A binder for this site on the AraC effector-binding domain-containing protein from Methanothermobacter faced a mixed surface, where hydrophobic side chains, exposed backbone and charges of both signs lay close together. Burying the oily parts without stranding the polar groups was the chemical problem. All effects on binding described here came from structure prediction, not from bench measurements.

Target sequence: MIVMIGKRTLDDEKLAVITFTGPFSKTLEVLEEVSDFVSSNDKLEADGDPTVIFYTAPLKDEGRYDVGIPVKGESEGDGKVRIVTIPGHTVIFTEYSEAREEAYRKLIKYVEENRLDVIGAPREILHGDVREIQFPVVL

Starting nanobody: QLQLVESGGGLVQAGGSMRLSCAASGFDDNLSMGWHRQAPGKQRELVAKIYLELTKYDDSVKGRFTISRDNTKNTVYLQMNSLKVEDTAVYYCAAVAFTPGSNEVYWGQGTQVTVSS

Structure prediction before any mutation:
């Protein structure tokens, strides 16, 4: 199996998010709340795979993070769910299914070896059985 | 409410060592912290930063300065060895708060480091 680190430039992205502080193991429960908000809102439509943004180091067991769903349409949040826009930027990324720590260490090693400048919080995109780790960078 | 407090500065002879500390309060994002310095009449420049477990140093201090942090206390340290007169500056702690769509940089008030010959 070829283990690859990719680069991609992302467009502006609108997300419906909940900020949660607690165990990272609660991600799917928080996601269910976001999903319920989006699916019950006539002005919004889901527009991609769920996204987790870590404001605490992701290899810890708990901390502050956002759980979100990309959306299209125009709506306000509801006090718990916020609608936010992330401006376009470049990421380096890799995918994993079971070896999460190894995937993070591989990205960290890549950043170090290539002297990249990381400019944002790490993110994970939930592609079903596979998760994509992204580091926002300046090339 | 968010505050960065530097300590540990002062006067030291060239060739000596000094350790700076920066305590962050009211700040629960601990991904990225670092040190900058500003000599008289010069612009503020990066000295060292730490992001997750990655460290980066300005070329002028590499091998002499070491950045580290205690994640349990939101405190970052700068160990400065083999100090030179050219290292004389006000040293500022910096922390980056990441949010969706933007980053904010918070600065401490600075601590004077004076290296005498």
């Amino acid at each position: 199996m070829i283990v690859m680190i990719g680069k991609r430039t992302l467009d502006d992205e609108k997300l419906a998010v909940i900020t949660f502080t607690g165990p990272f193991s609660k991600t799917l429960e928080v996601l269910e709340e976001v999903s319920d908000f989006v699916s019950s809102n006539d002005k919004l439509e889901a527009d991609g795979d769920p996204t987790v943004i870590f404001y605490t180091a992701p290899l810890k067991d708990e901390g502050r993070y956002d759980v979100g769903i990309p959306v299209k349409g125009e709506s306000e949040g509801d006090g718990k769910v916020r609608i936010v826009t992330i401006p376009g930027h470049t990421v380096i990324f890799t995918e994993y299914s079971e070896a999460r720590e190894e995937a993070y260490r591989k990205l960290i090693k890549y950043v170090e070896e290539n002297r990249l400048d990381v400019i944002g919080a790490p993110r994970e995109i939930l592609h079903g059985d596979v998760r994509e780790i992204q580091f926002p960078v300046v090339l | 409410q968010l505050q960065l407090v530097e300590s540990g500065g002062g006067l030291v002879q060239a060739g000596g060592s000094m350790r700076l500390s920066c305590a962050a309060s009211g700040f629960d994002d601990n991904l990225s912290m670092g040190w900058h310095r500003q000599a008289p009449g010069k612009q503020r420049e990066l000295v060292a930063k730490i992001y997750l477990e990655l460290t980066k140093y300005d070329d002028s201090v590499k091998g002499r300065f070491t950045i580290s942090r205690d994640n349990t206390k939101n405190t970052v340290y700068l160990q400065m060895n083999s100090l030179k007169v050219e290292d004389t500056a006000v040293y500022y702690c910096a922390a980056v708060a990441f949010t969706p769509g933007s980053n904010e940089v918070y600065w401490g008030q600075g601590t004077q480091v004076t290296v005498s010959s």

Numbering ran sequentially along each chain, without an antibody scheme. Each nanobody mutant was made from and compared with the incumbent, the best design so far.

With Y51A and E53V in CDR2, predicted affinity fell sharply. Tyr51 had rested against target Val118, and Glu53 had formed a salt bridge with target Arg105. Without the ring and the charge, the nanobody could not be placed reliably, though either removal might have been responsible.

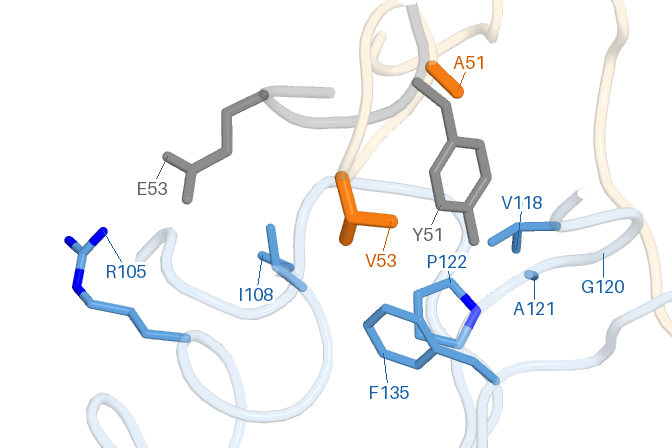
Y51A and E53V overlaid on the earlier pose near target Arg105 and Val118, with old side chains gray, new ones orange and target residues blue. Throughout, dashed lines are the polar contacts of just the one model drawn; the text counts only contacts that most of the models share.

L31V in CDR1 and G101R in CDR3 gave a predicted loss. Position 31 stayed out of steady contact, and Arg101, like glycine, only grazed the target around Thr85. Elsewhere, CDR1 gained contacts along target Tyr55 to Ala57, but binder Asp29 lost its salt bridge to target Arg64 and binder Leu52 left Ala57, perhaps a poor exchange.

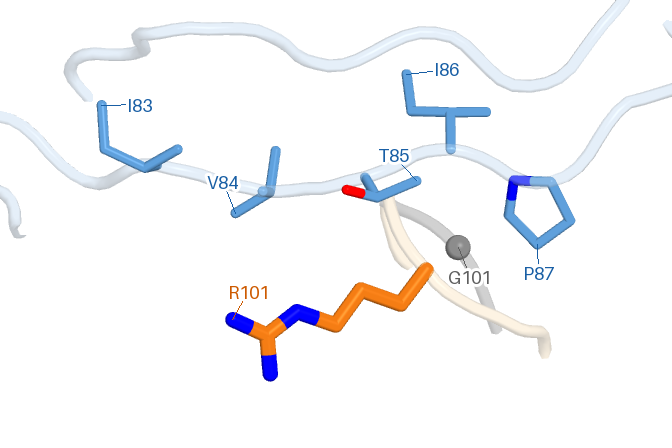
G101R beside target Ile83 through Pro87.

D28F and L31Y in CDR1 decreased predicted affinity greatly. Asp28 had only brushed target Thr56, and Leu31 had no regular partner, so lost contacts did not explain why this more aromatic loop yielded no dependable binding mode.

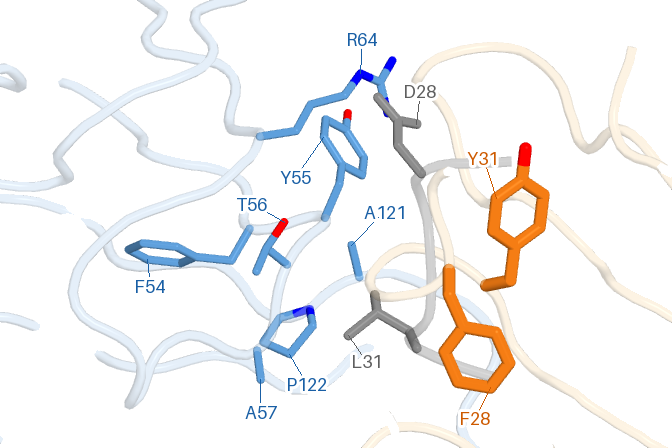
D28F and L31Y near target Tyr55, Thr56 and Ala57.

Predicted affinity rose with T99G and P100A in CDR3, and this mutant became the incumbent. Pro100 had lain against target Tyr55 and Val84, whereas Ala100 hydrogen-bonded to Tyr55 through its backbone. Position 99 skimmed Tyr55 before and after. Replacing proline frees a backbone NH and glycine adds flexibility, either of which may have helped the loop settle.

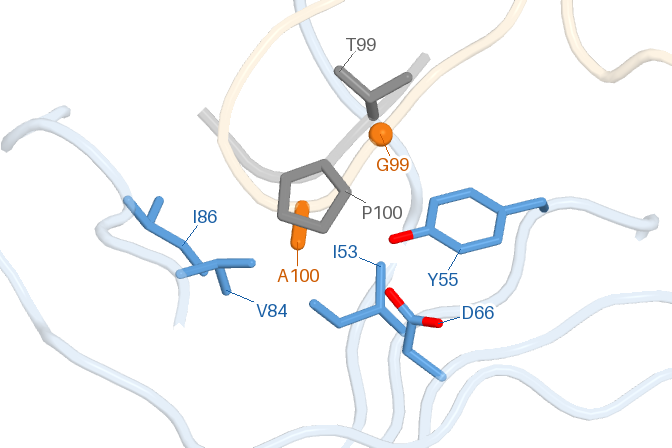
T99G and P100A near target Tyr55 and Val84.

K56E with A100V brought a predicted loss. In CDR2, Lys56 had paired with target Asp117, and glutamate put a negative charge beside that acid. Val100 kept the backbone hydrogen bond and added packing against target Asp66, Val84 and Ile86, making charge repulsion the likelier cause.

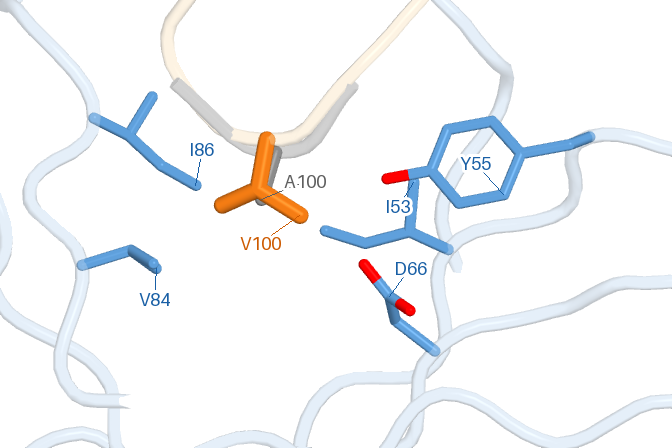
A100V among target Tyr55, Asp66, Val84 and Ile86.

For K56G and G99R, predicted affinity decreased. Gly56 gave up the salt bridge to target Asp117, while Arg99 brought positive charge close to target Arg64. New CDR1 contacts with target Thr56 and Ala57 apparently did not compensate.

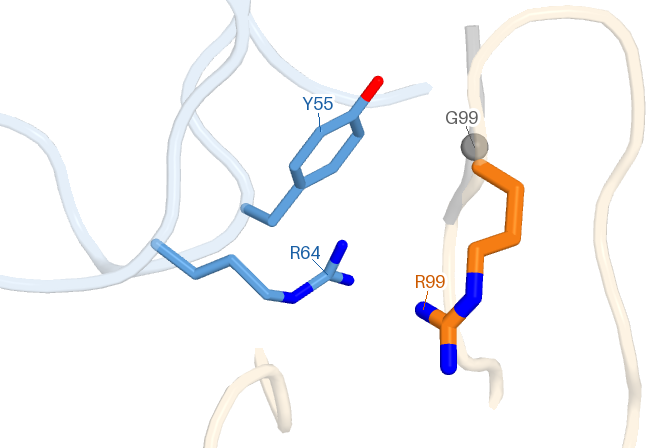
G99R near target Tyr55 and Arg64.

E53Y and L54K produced a large predicted loss. Glu53 had bridged to target Arg105 and touched Ile108, while binder Leu54 had covered Ile108, Val111 and Glu112 on the same target helix. No credible complex emerged, plausibly because an ion pair was removed just as a charge entered a largely hydrophobic patch.

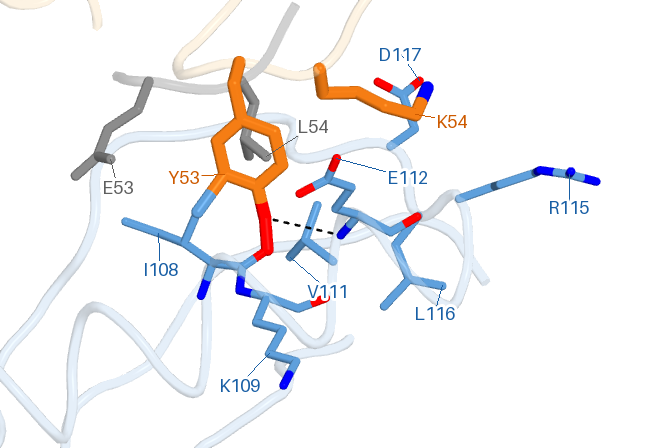
E53Y and L54K near target Ile108, Val111 and Glu112.

Predicted affinity fell steeply with E53Q and F98I. Glutamine lacked the charge that had paired with target Arg105, and isoleucine lacked the flat ring that had lain across target Ile119, Gly120 and Ala121. The mutant's placement was uncertain, and the two effects could not be separated.

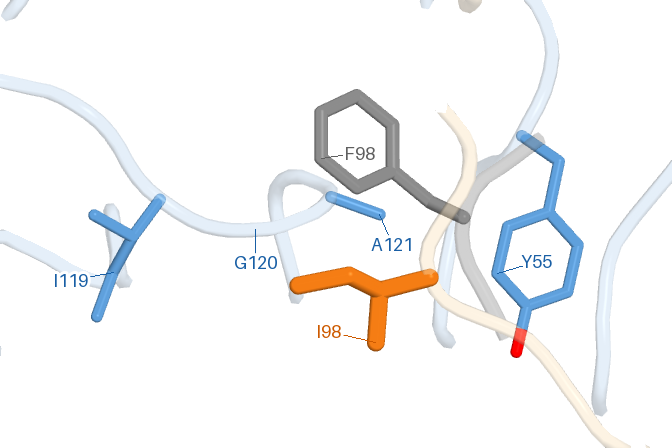
F98I overlaid on the earlier pose beside target Ile119, Gly120 and Ala121.

Y51W and G99L lowered predicted affinity. Trp51 retained target Val118, reached Pro122 and Phe135, and hydrogen-bonded to the target backbone at Gly120. Binder Leu99 merely grazed target Tyr55 and Arg64. These richer contacts did not account for the result.

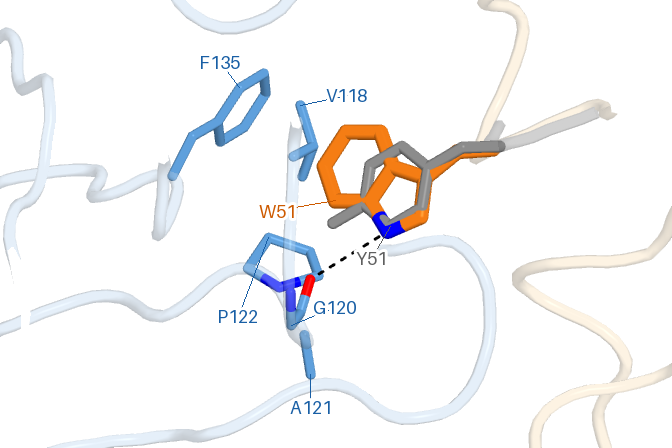
Y51W among target Val118, Gly120, Pro122 and Phe135.

A large predicted loss followed L54W and G99M. Trp54 kept target Val111 and reached Val118, but let go of Ile108 and Glu112, suggesting that the indole fitted the helix less well than leucine. Binder Met99, like glycine, hardly met target Tyr55.

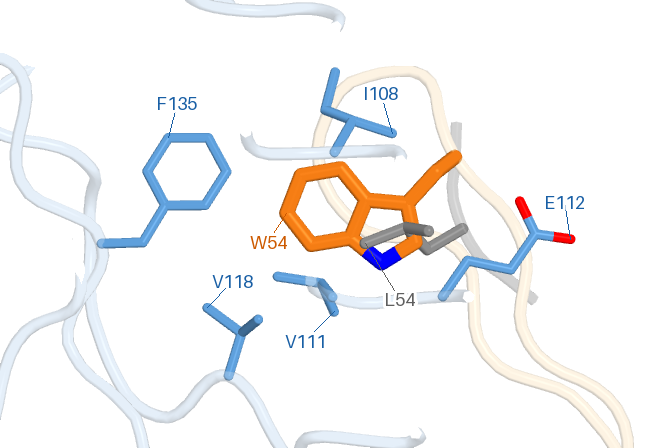
L54W beside target Ile108, Val111, Glu112 and Val118.

With D29Y and F98M, predicted affinity decreased. In this incumbent Asp29 had touched target Thr56 and paired with Lys60; tyrosine instead leaned on target Tyr55 and Arg64. Binder Met98 held target Ile119 and Gly120 but not Ala121. Either the missing ion pair or the reduced coverage could have mattered.

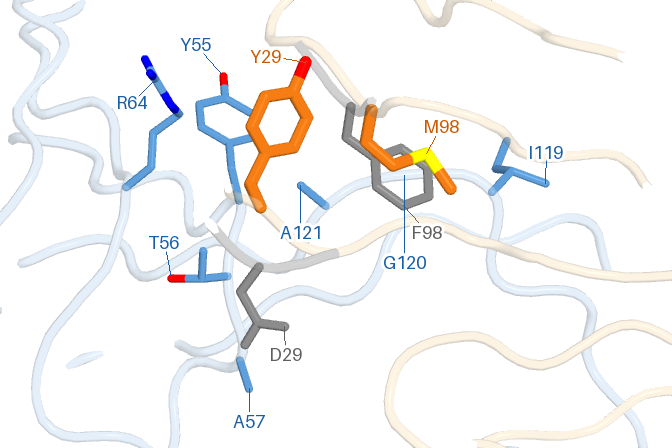
D29Y and F98M with target Tyr55, Arg64 and Ile119 through Ala121.

D29S and L31F also gave a predicted loss. Ser29 dropped the contacts with target Thr56 and Lys60, and binder Phe31 found no lasting partner. The salt bridge from binder Lys56 to target Asp117 vanished too, so the effect seemed to extend beyond CDR1.

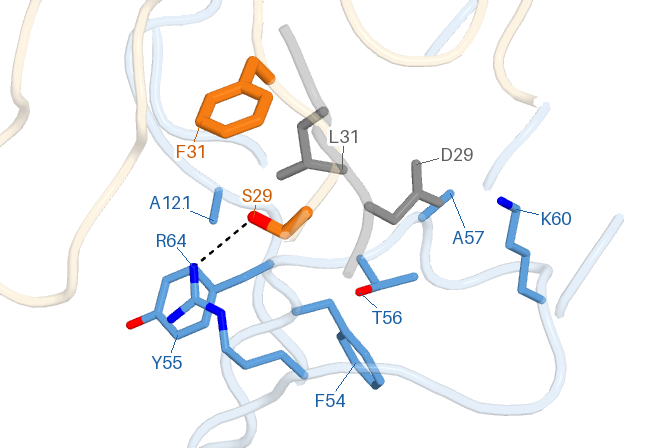
D29S and L31F near target Thr56, Ala57 and Lys60.

Under L52I and N103R, predicted affinity fell. Ile52 kept target Phe135 and added Pro58. In CDR3, Asn103 had hydrogen-bonded to the backbone of target Ile119, which arginine only brushed. The short amide probably suited that backbone better.

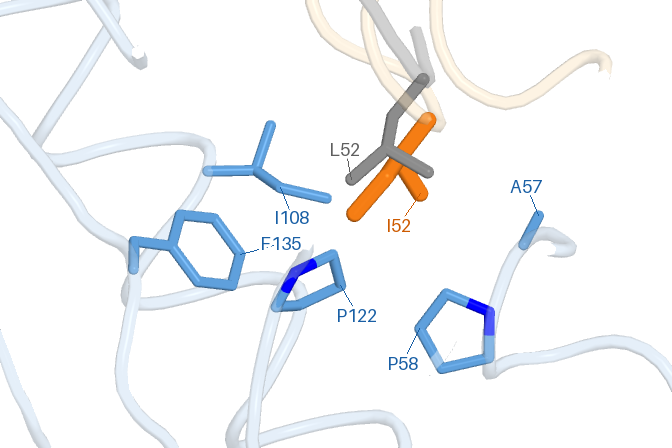
L52I near target Pro58 and Phe135.

D28T and G101P increased predicted affinity, and both were carried forward. Thr28 gave up only a glancing touch on target Arg64, while binder Pro101 settled against target Val84. Binder Ala100 gained a backbone hydrogen bond to target Arg82 and packing against Ile86, and binder Asn30 bonded to the backbone of target Ala57. Proline may have stiffened CDR3 in a useful shape, although it was not tested alone.

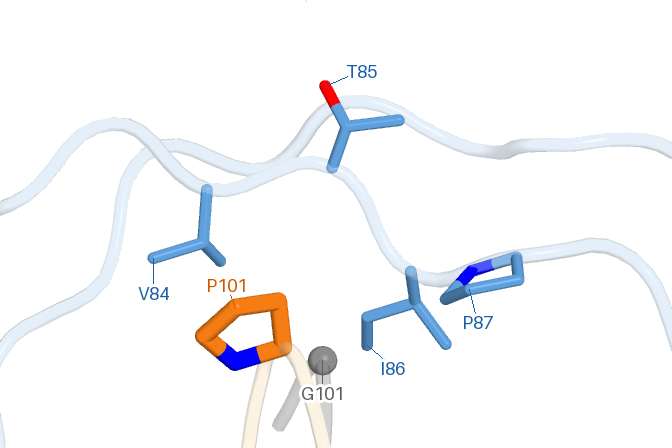
G101P beside target Val84 through Pro87.

L54I with A100P led to a predicted loss. Ile54 preserved the helix contacts and added target Phe135, and binder Thr55 gained hydrogen bonding to target Glu112. Pro100, however, exchanged backbone hydrogen bonds to target Tyr55 and Arg82 for more packing, and binder Pro101 lost target Val84. Those bonds may have been worth more than the added surface.

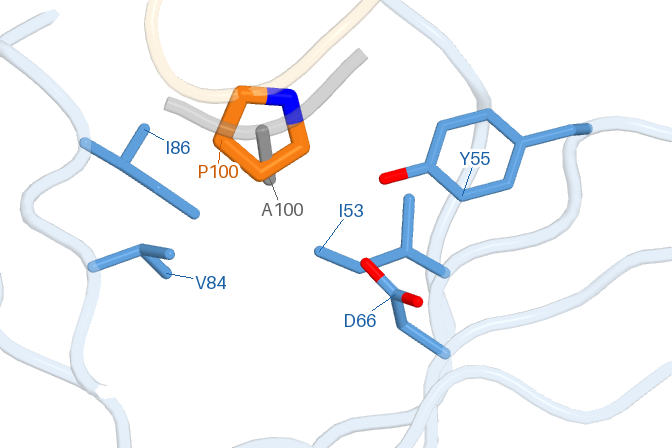
A100P among target Tyr55, Val84 and Ile86.

Predicted affinity fell far with K49N and Y51L. Asn49 lost the salt bridge to target Asp117, although binder Leu51 still met target Val118. The nanobody shifted, and its Asn30 came away from target Tyr55 and Ala57, suggesting that this part of CDR2 helped orient the whole binder.

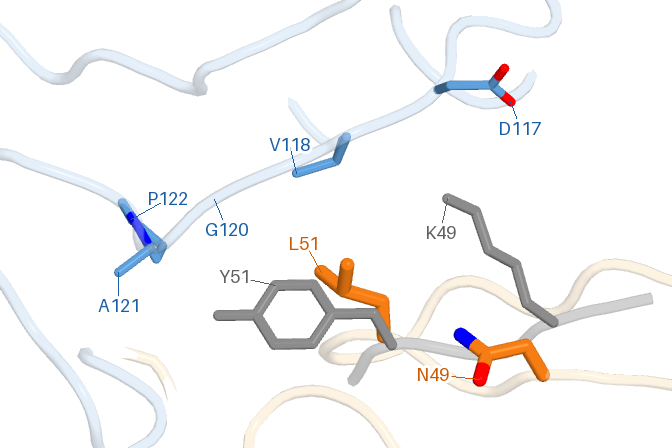
K49N and Y51L near target Asp117 and Val118.

D29Q and N30D yielded a predicted gain and entered the incumbent. Gln29 stayed against target Tyr55 and replaced the salt bridge to Arg64 with a hydrogen bond. Binder Asp30 no longer packed against target Ala57, but kept the hydrogen bonds to the Tyr55 and Ala57 backbone and added a salt bridge to target Lys60. Moving the charge along by one position seemed to let CDR1 engage both basic residues.

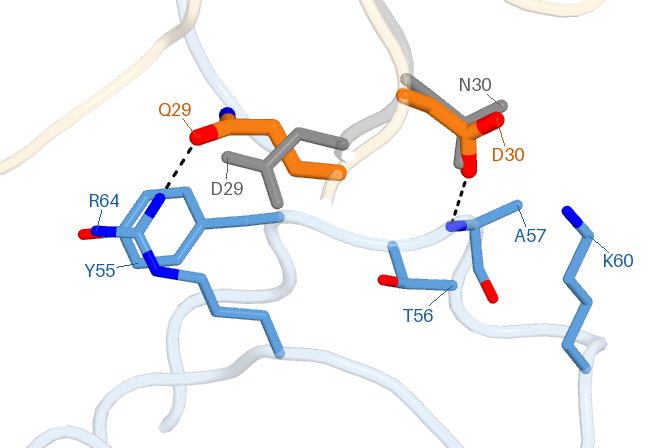
D29Q and N30D with target Tyr55, Ala57, Lys60 and Arg64.

That mutant was the best overall, carrying D28T, D29Q, N30D, T99G, P100A and G101P. Its interface was modelled with confidence, and its predicted gain over the start was large.

Final sequence: QLQLVESGGGLVQAGGSMRLSCAASGFTQDLSMGWHRQAPGKQRELVAKIYLELTKYDDSVKGRFTISRDNTKNTVYLQMNSLKVEDTAVYYCAAVAFGAPSNEVYWGQGTQVTVSS

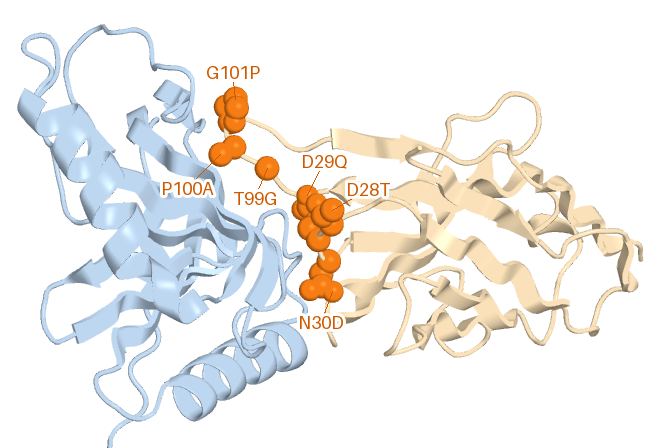
The final complex, with the target pale blue, the binder pale orange and side chains that differ from the start as orange spheres.

Because substitutions came in pairs, preferences at single positions remained inferences. In CDR2, the predictions favored lysines at 49 and 56 beside target Asp117, tyrosine at 51 against target Val118 and Pro122, and leucine at 54 on the helix. Binder Glu53 showed no steady contact in the final complex, yet every mutant replacing it fared much worse. In CDR1, they favored a hydrogen-bonding side chain at 29 for target Arg64 and an acid at 30 for target Lys60.

In CDR3, they favored phenylalanine at 98 across target Ile119 to Ala121, glycine at 99, alanine at 100 with its backbone free to bond, proline at 101 against target Val84, and asparagine at 103 for the backbone of target Ile119. They disfavored like charges near target Asp117 or Arg64, lysine or tryptophan at binder position 54, aromatics at 28 or 31, long side chains at 99, and extra packing bought at the cost of backbone hydrogen bonds.